Reshaping a minibinder against Rhodoferax YdeE

The starting design was a helical minibinder of 63 residues, lying with its fourth helix against YdeE, a predicted transcriptional regulator from Rhodoferax. All structures and binding outcomes here were computed, and none came from an experiment.

Target sequence: MTTIFPPRLVQLAQPKQLAGIRTRTSNADEATPATGKIPALWGRFFSERVAQSVPGYTPQSALYGVYSGYASDAHGAYDLTAAVLSDTVPDGLVGSTVPAGEYLVFEGQGAMPATVVAVWGAVWQYFADAPAHPRTYAADFEEYSGDGRVAVYIGVQA

Starting binder: SMTKEELLNKLLKLADPETQEKIRKVFEESKKKLGDGISADEFMDELVATGDSAIIIVLPAKN

A model of the two together, with the target as the first chain:
Amino acid sequence: MTTIFPPRLVQLAQPKQLAGIRTRTSNADEATPATGKIPALWGRFFSERVAQSVPGYTPQSALYGVYSGYASDAHGAYDLTAAVLSDTVPDGLVGSTVPAGEYLVFEGQGAMPATVVAVWGAVWQYFADAPAHPRTYAADFEEYSGDGRVAVYIGVQA
Amino acid sequence: SMTKEELLNKLLKLADPETQEKIRKVFEESKKKLGDGISADEFMDELVATGDSAIIIVLPAKN
């Protein structure tokens, strides 16, 4: 039971400030389990209690996966930061800033991991064919807000 | 603080059927390995230790 919503254009009026842990990878690396880094990053995030170390975190806080540091476009290397919102960066963690601006939001609700996979599938389908809004590749992010909801925000030009 | 049973139930509500079976197996194996009185944190550590990407990708959604 996976529901994928039509994409929506959303304005972020303010930057998001986040703290967490980061890895560098590419979609080519992620296609092979032996070279993929994203599951290991999230595993560390939970085993090291990263969210709990950030002031202001509660179990109701959303979790974020921030894609940034793009070497080129979706085909090149990028950073992924597993993070929570924070105005401060605790020792041992790294900071991430999602810029203010326009985002195309792809949202899904349902069973995991199928739902987040399907949301990214919708992103790739949308941008594969003459998209109305070109991507900026400044920052993109996943927002996990609870109850099987995930939203992928893709930075786009106005 | 959450019990291991509360964590299990939360994850089962979020996971697809194939991943639910994996999570149930980890829960039972964790109790066999570490005892029936394990904490939610100990159960979480066993879930991560599997290295299973389907299990691990459910974890962010549990919030």

The binder's fourth helix, with contacts from Ser53 to Ala61, covered a largely nonpolar surface formed by target Pro39, Trp42, Phe46, Met112, Pro113 and Tyr144. From the third helix, binder Asp41 and Asp45 formed salt bridges with target Arg49, while binder Leu14 and Asp16 hydrogen-bonded, backbone to backbone, with target Met112. Each candidate was made by swapping residues in the best binder so far, the parent sequence.

Val48Leu/Asn63Arg, applied to the starting design, yielded a far looser predicted binder. Binder Val48 had rested against target Gly43, and the terminal Asn63 had hydrogen-bonded to target Tyr57 and the Ser61 backbone. The candidate could not be placed reliably, and neither swap could be blamed separately.

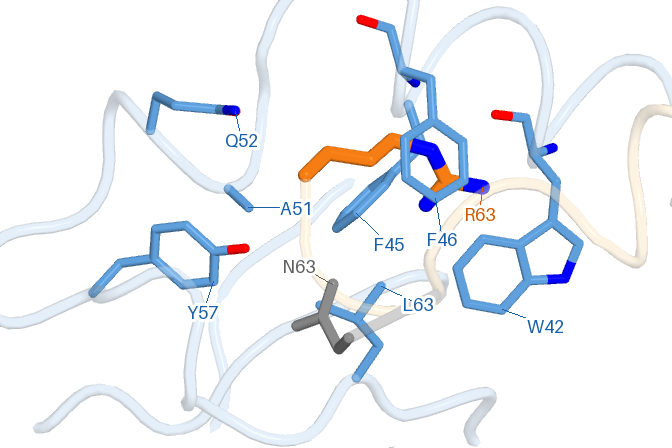
Asn63Arg overlaid on the parent pose near target Trp42, Tyr57 and Leu63, with the old side chain gray, the new one orange and target residues blue. Here and below, any dashes link polar atoms that lie close in one sampled model; the text goes by what most predictions agree on, which may be fewer bonds.

The Ile56Val/Val58Tyr swaps greatly reduced predicted affinity. In the fourth helix, Ile56 had touched target Pro39 and Trp42, and Val58 target Met112. No dependable pose emerged. Shortening one side chain, enlarging the other, or both may have spoiled the helix's fit.

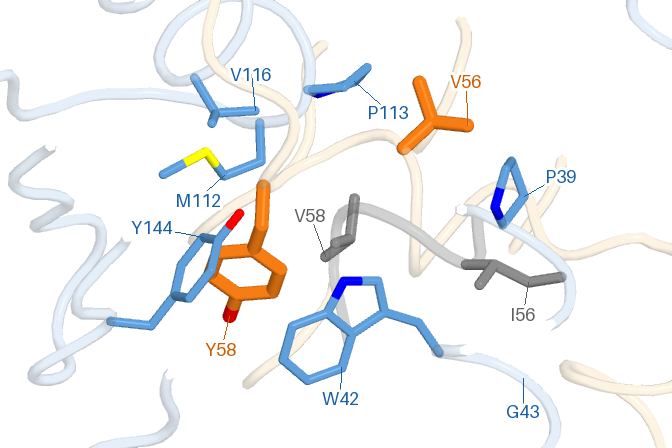
Ile56Val/Val58Tyr overlaid on the parent pose near target Pro39, Trp42 and Met112.

For Val48Gln, computed binding was far weaker than that of the parent sequence, with no convincing placement. Valine had sat over target Gly43, whose lack of a side chain allows a close approach. A longer, polar glutamine probably suited that spot poorly.

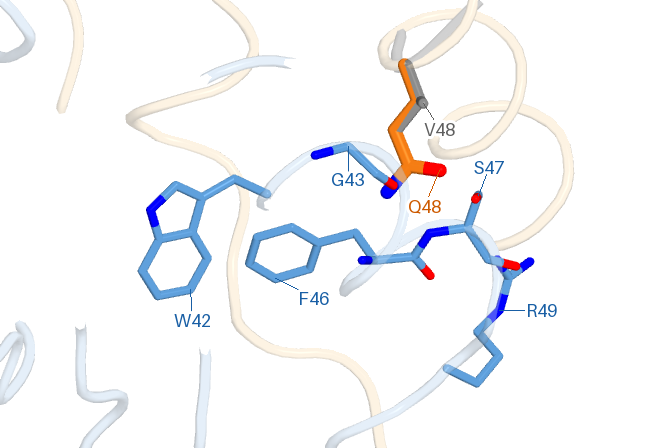
Val48Gln overlaid on the parent pose near target Gly43, Phe46 and Ser47.

Introducing Leu59Phe lowered predicted binding. The new ring in the fourth helix still met target Phe46, but binder Lys62 lost contact with that residue, and binder Asp41 lost its backbone hydrogen bond to target Arg49. The extra bulk may have shifted neighboring parts of the interface.

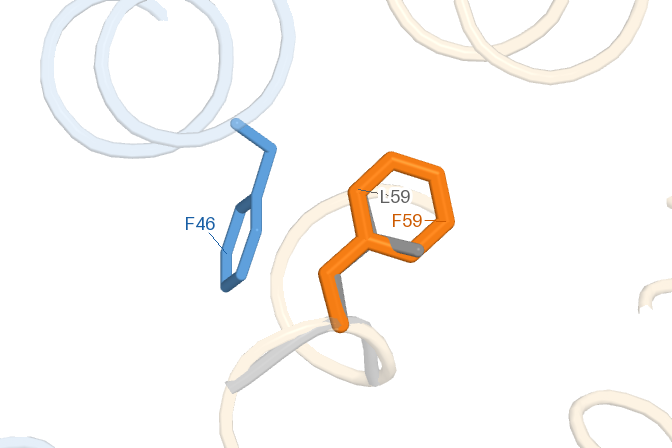
Leu59Phe beside target Phe46.

Met44Ile yielded a tighter predicted binder and was carried forward. In the third helix, methionine had lain against target Phe46, whereas isoleucine only grazed it. Elsewhere, binder Asn63 gained a hydrogen bond to the backbone of target Pro59. The local contact did not explain the gain, though the binder may have settled differently.

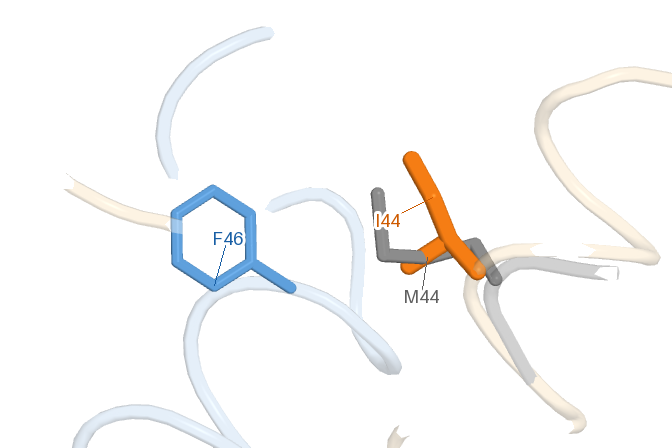
Met44Ile beside target Phe46.

The Ile44Arg/Asn63Arg swaps sharply reduced modelled affinity, leaving no trustworthy pose. One arginine replaced a hydrocarbon side chain near target Phe46, and the other replaced the asparagine bonded to target Tyr57, Pro59 and Ser61. Either long, charged side chain could have been responsible.

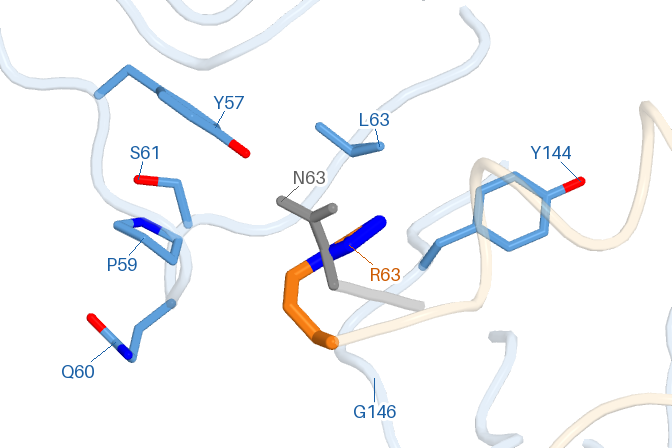
Asn63Arg near target Tyr57, Pro59, Ser61 and Leu63.

Next came Asp16Trp/Thr19Met, whose predicted binding was much weaker than the parent's. Binder Asp16, in a loop, had held the backbone of target Met112, and Thr19, in the second helix, had brushed target Met112 and Pro113. Larger side chains may have crowded this edge, but the pose was too uncertain to tell.

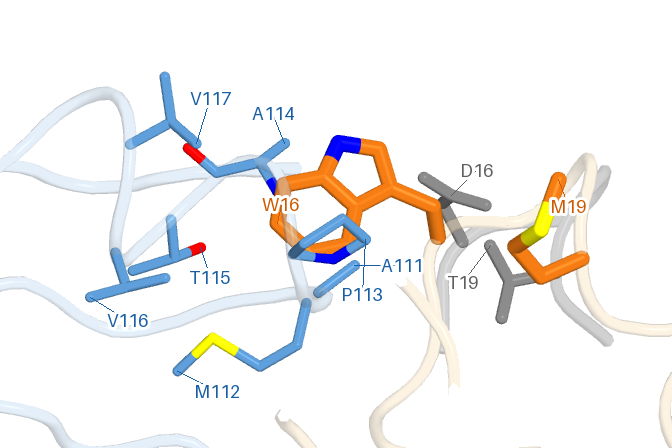
Asp16Trp/Thr19Met overlaid on the parent pose near target Ala111, Met112 and Pro113.

Introducing Leu59Tyr lowered computed binding drastically, and no reliable arrangement was found. Leucine had nestled against target Phe46. Taken with the earlier phenylalanine, this suggested that an aromatic ring fitted poorly here, with the hydroxyl perhaps adding a cost of burial.

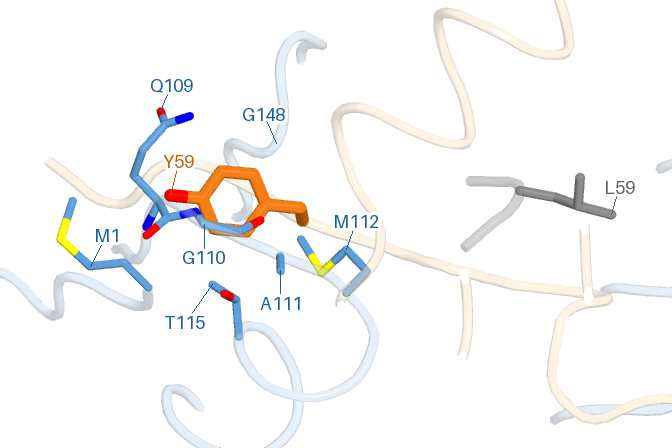
Leu59Tyr overlaid on the parent pose, with target Gly110, Ala111 and Met112.

Leu14Val/Glu21Ala gave a binder predicted to be tighter, and both swaps joined the parent sequence. In the first helix, Val14 kept the backbone bond to target Met112 and the contact with target Asp147, and added one with target Gly148. Position 21, in the second helix, had no lasting target contact before or after. Valine may have fitted the target loop better, although neither swap was tested alone.

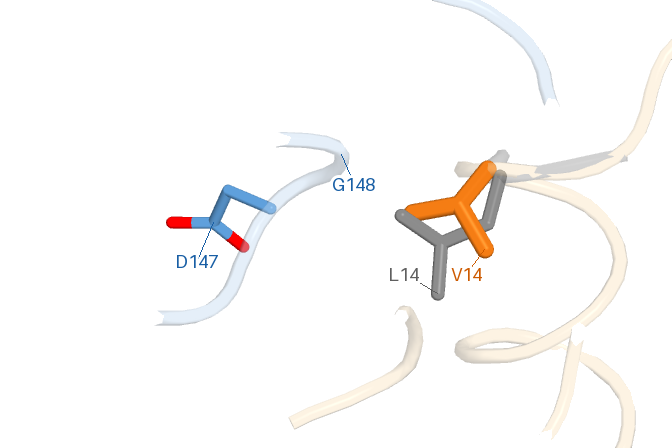
Leu14Val beside target Asp147 and Gly148.

The Pro60Ile swap greatly enhanced predicted affinity and was kept. Isoleucine retained proline's contacts with target Trp42, Phe46 and Tyr144 and also reached target Leu63, while binder Ile57 gained contacts with target Met112 and Val116. The larger hydrocarbon probably filled this aromatic pocket better. Replacing proline also restored a backbone amide hydrogen, which may have steadied the fourth helix.

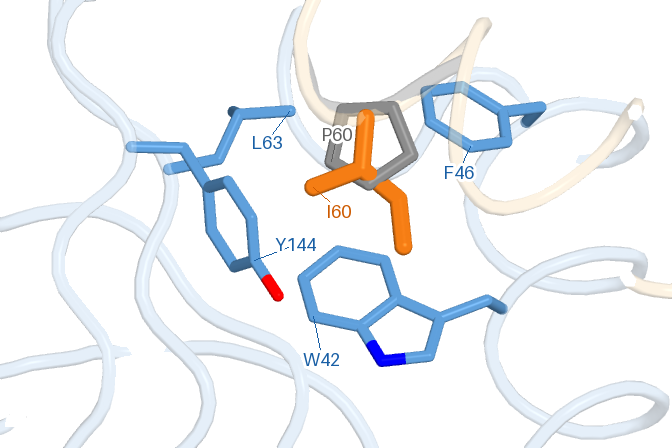
Pro60Ile among target Trp42, Phe46, Leu63 and Tyr144.

With Ile57His/Ile60Ala, modelled binding was far weaker than the parent's. His57 still touched target Pro113 and Val116 but lost Met112, and Ala60 retained only target Tyr144. Both swaps gave up nonpolar packing, the likely cause, though their shares could not be separated.

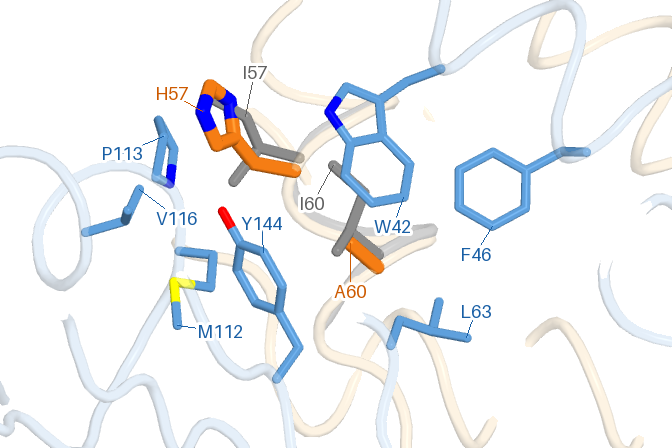
Ile57His/Ile60Ala among target Trp42, Phe46, Met112, Val116 and Tyr144.

Introducing Asp45Phe lowered predicted binding. A salt bridge from the third helix to target Arg49 gave way to a glancing contact with target Ser47, and binder Asp41 lost its packing and backbone hydrogen bond with that arginine. The ring apparently offered little in return for the lost charge.

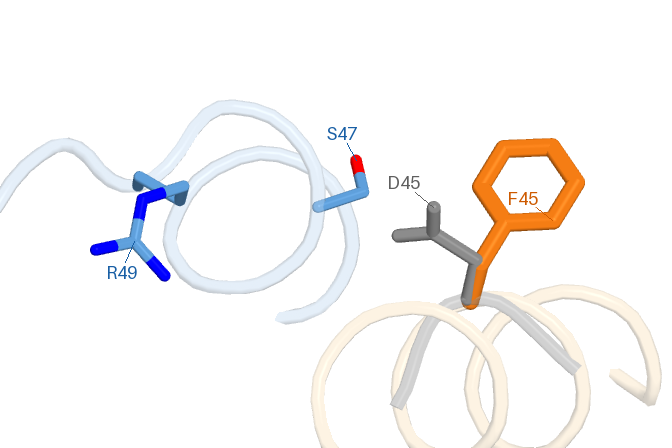
Asp45Phe near target Ser47 and Arg49.

Asp16Glu yielded a binder predicted to be about equivalent to the parent sequence, so aspartate stayed. Glutamate preserved the backbone bond to target Met112, lay along target Ala111 through Ala114, and hydrogen-bonded to the backbone of the last. These added contacts brought no clear gain.

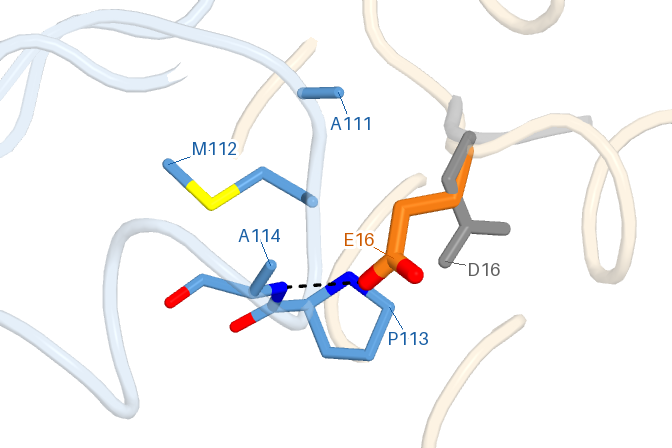
Asp16Glu beside target Ala111, Met112, Pro113 and Ala114.

The Leu59Phe/Ala61Leu swaps strongly reduced computed affinity. Position 59 still met target Phe46. Leu61 kept target Met112 and reached Tyr144, but lost alanine's backbone bond to target Gly148, and binder Ile57 parted from target Met112. Added bulk may have displaced the helix. Leu59Phe had already been unfavorable in an earlier parent, so Ala61Leu could not take all the blame.

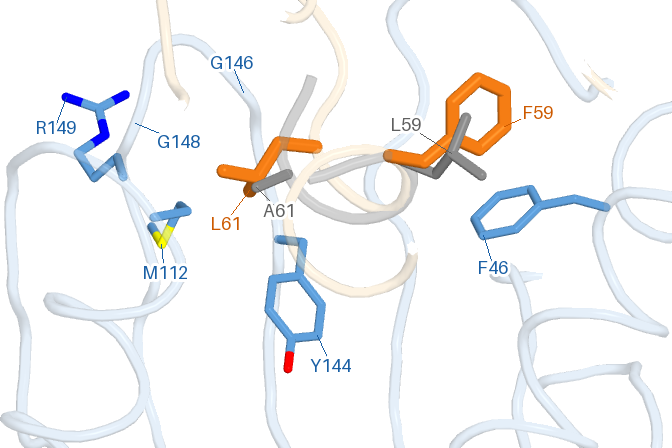
Leu59Phe/Ala61Leu near target Phe46, Met112, Tyr144 and Gly148.

For Ile56Val/Ile60His, predicted binding was much weaker than the parent's. Val56 still touched target Trp42. His60 stayed among the pocket's aromatic rings and hydrogen-bonded to target Trp42, but lost target Leu63. That bond may not have repaid the burial of a polar ring, although the shorter Val56 could also have contributed.

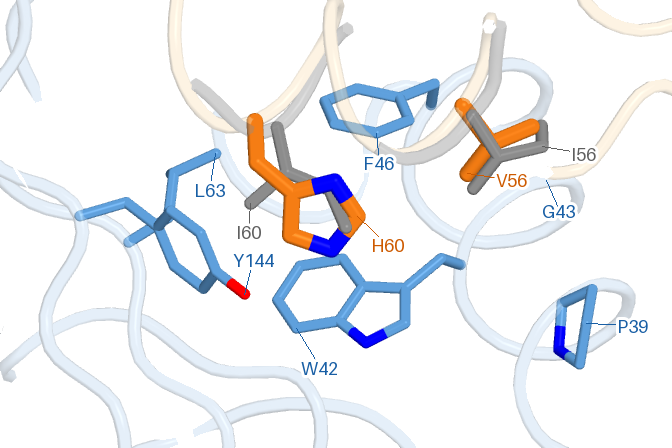
Ile56Val/Ile60His among target Trp42, Phe46, Leu63 and Tyr144.

Introducing Ile60Met left modelled binding essentially intact, and isoleucine was retained. Methionine contacted target Trp42, Phe46 and Tyr144 but not Leu63. Nonpolar filling of the pocket therefore seemed to matter more than reaching that particular leucine.

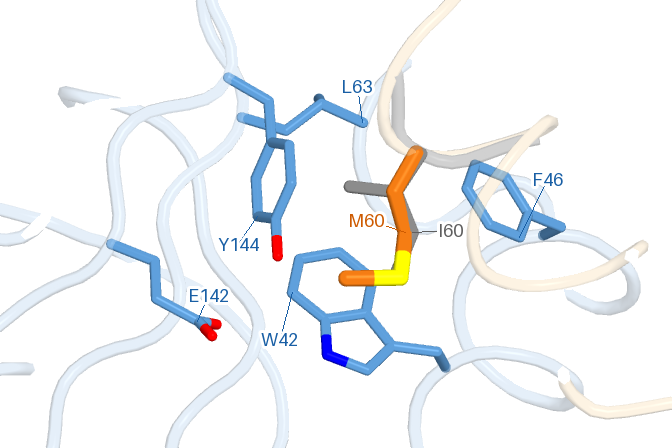
Ile60Met among target Trp42, Phe46, Leu63 and Tyr144.

The best design overall carried Leu14Val/Glu21Ala/Met44Ile/Pro60Ile. It was predicted to bind far better than the starting design, with a confidently modelled interface.

Final binder: SMTKEELLNKLLKVADPETQAKIRKVFEESKKKLGDGISADEFIDELVATGDSAIIIVLIAKN

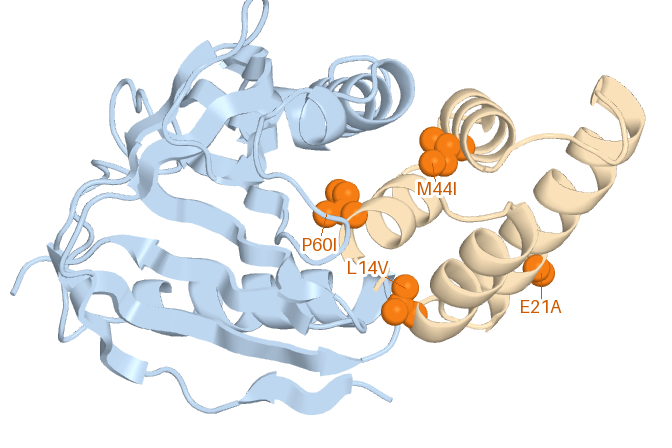
The whole final complex, with the target pale blue, the binder pale orange and side chains that differ from the start as orange spheres.

The predictions favored a nonpolar fourth helix, above all a sizeable side chain such as isoleucine or methionine at binder position 60, among target Trp42, Phe46 and Tyr144. Binder Ile56, Ile57, Val58 and Ala61 extended that face over target Trp42, Met112, Pro113 and Val116, though they were only changed in paired swaps. Against target Phe46, isoleucine was preferred to methionine at binder position 44, and leucine to either ring tried at 59.

Around this core, the models favored binder Val48 over target Gly43, an acidic Asp45 alongside Asp41 facing target Arg49, and backbone bonds to target Met112 from binder Val14 and either aspartate or glutamate at 16. The clearest things to avoid were phenylalanine or tyrosine at 59, glutamine at 48, proline at 60 and trading the charge at 45 for a ring. Paired swaps also argued, less directly, against alanine or histidine at 60, arginine at 44 or 63, and much bulkier residues at 16, 58 or 61.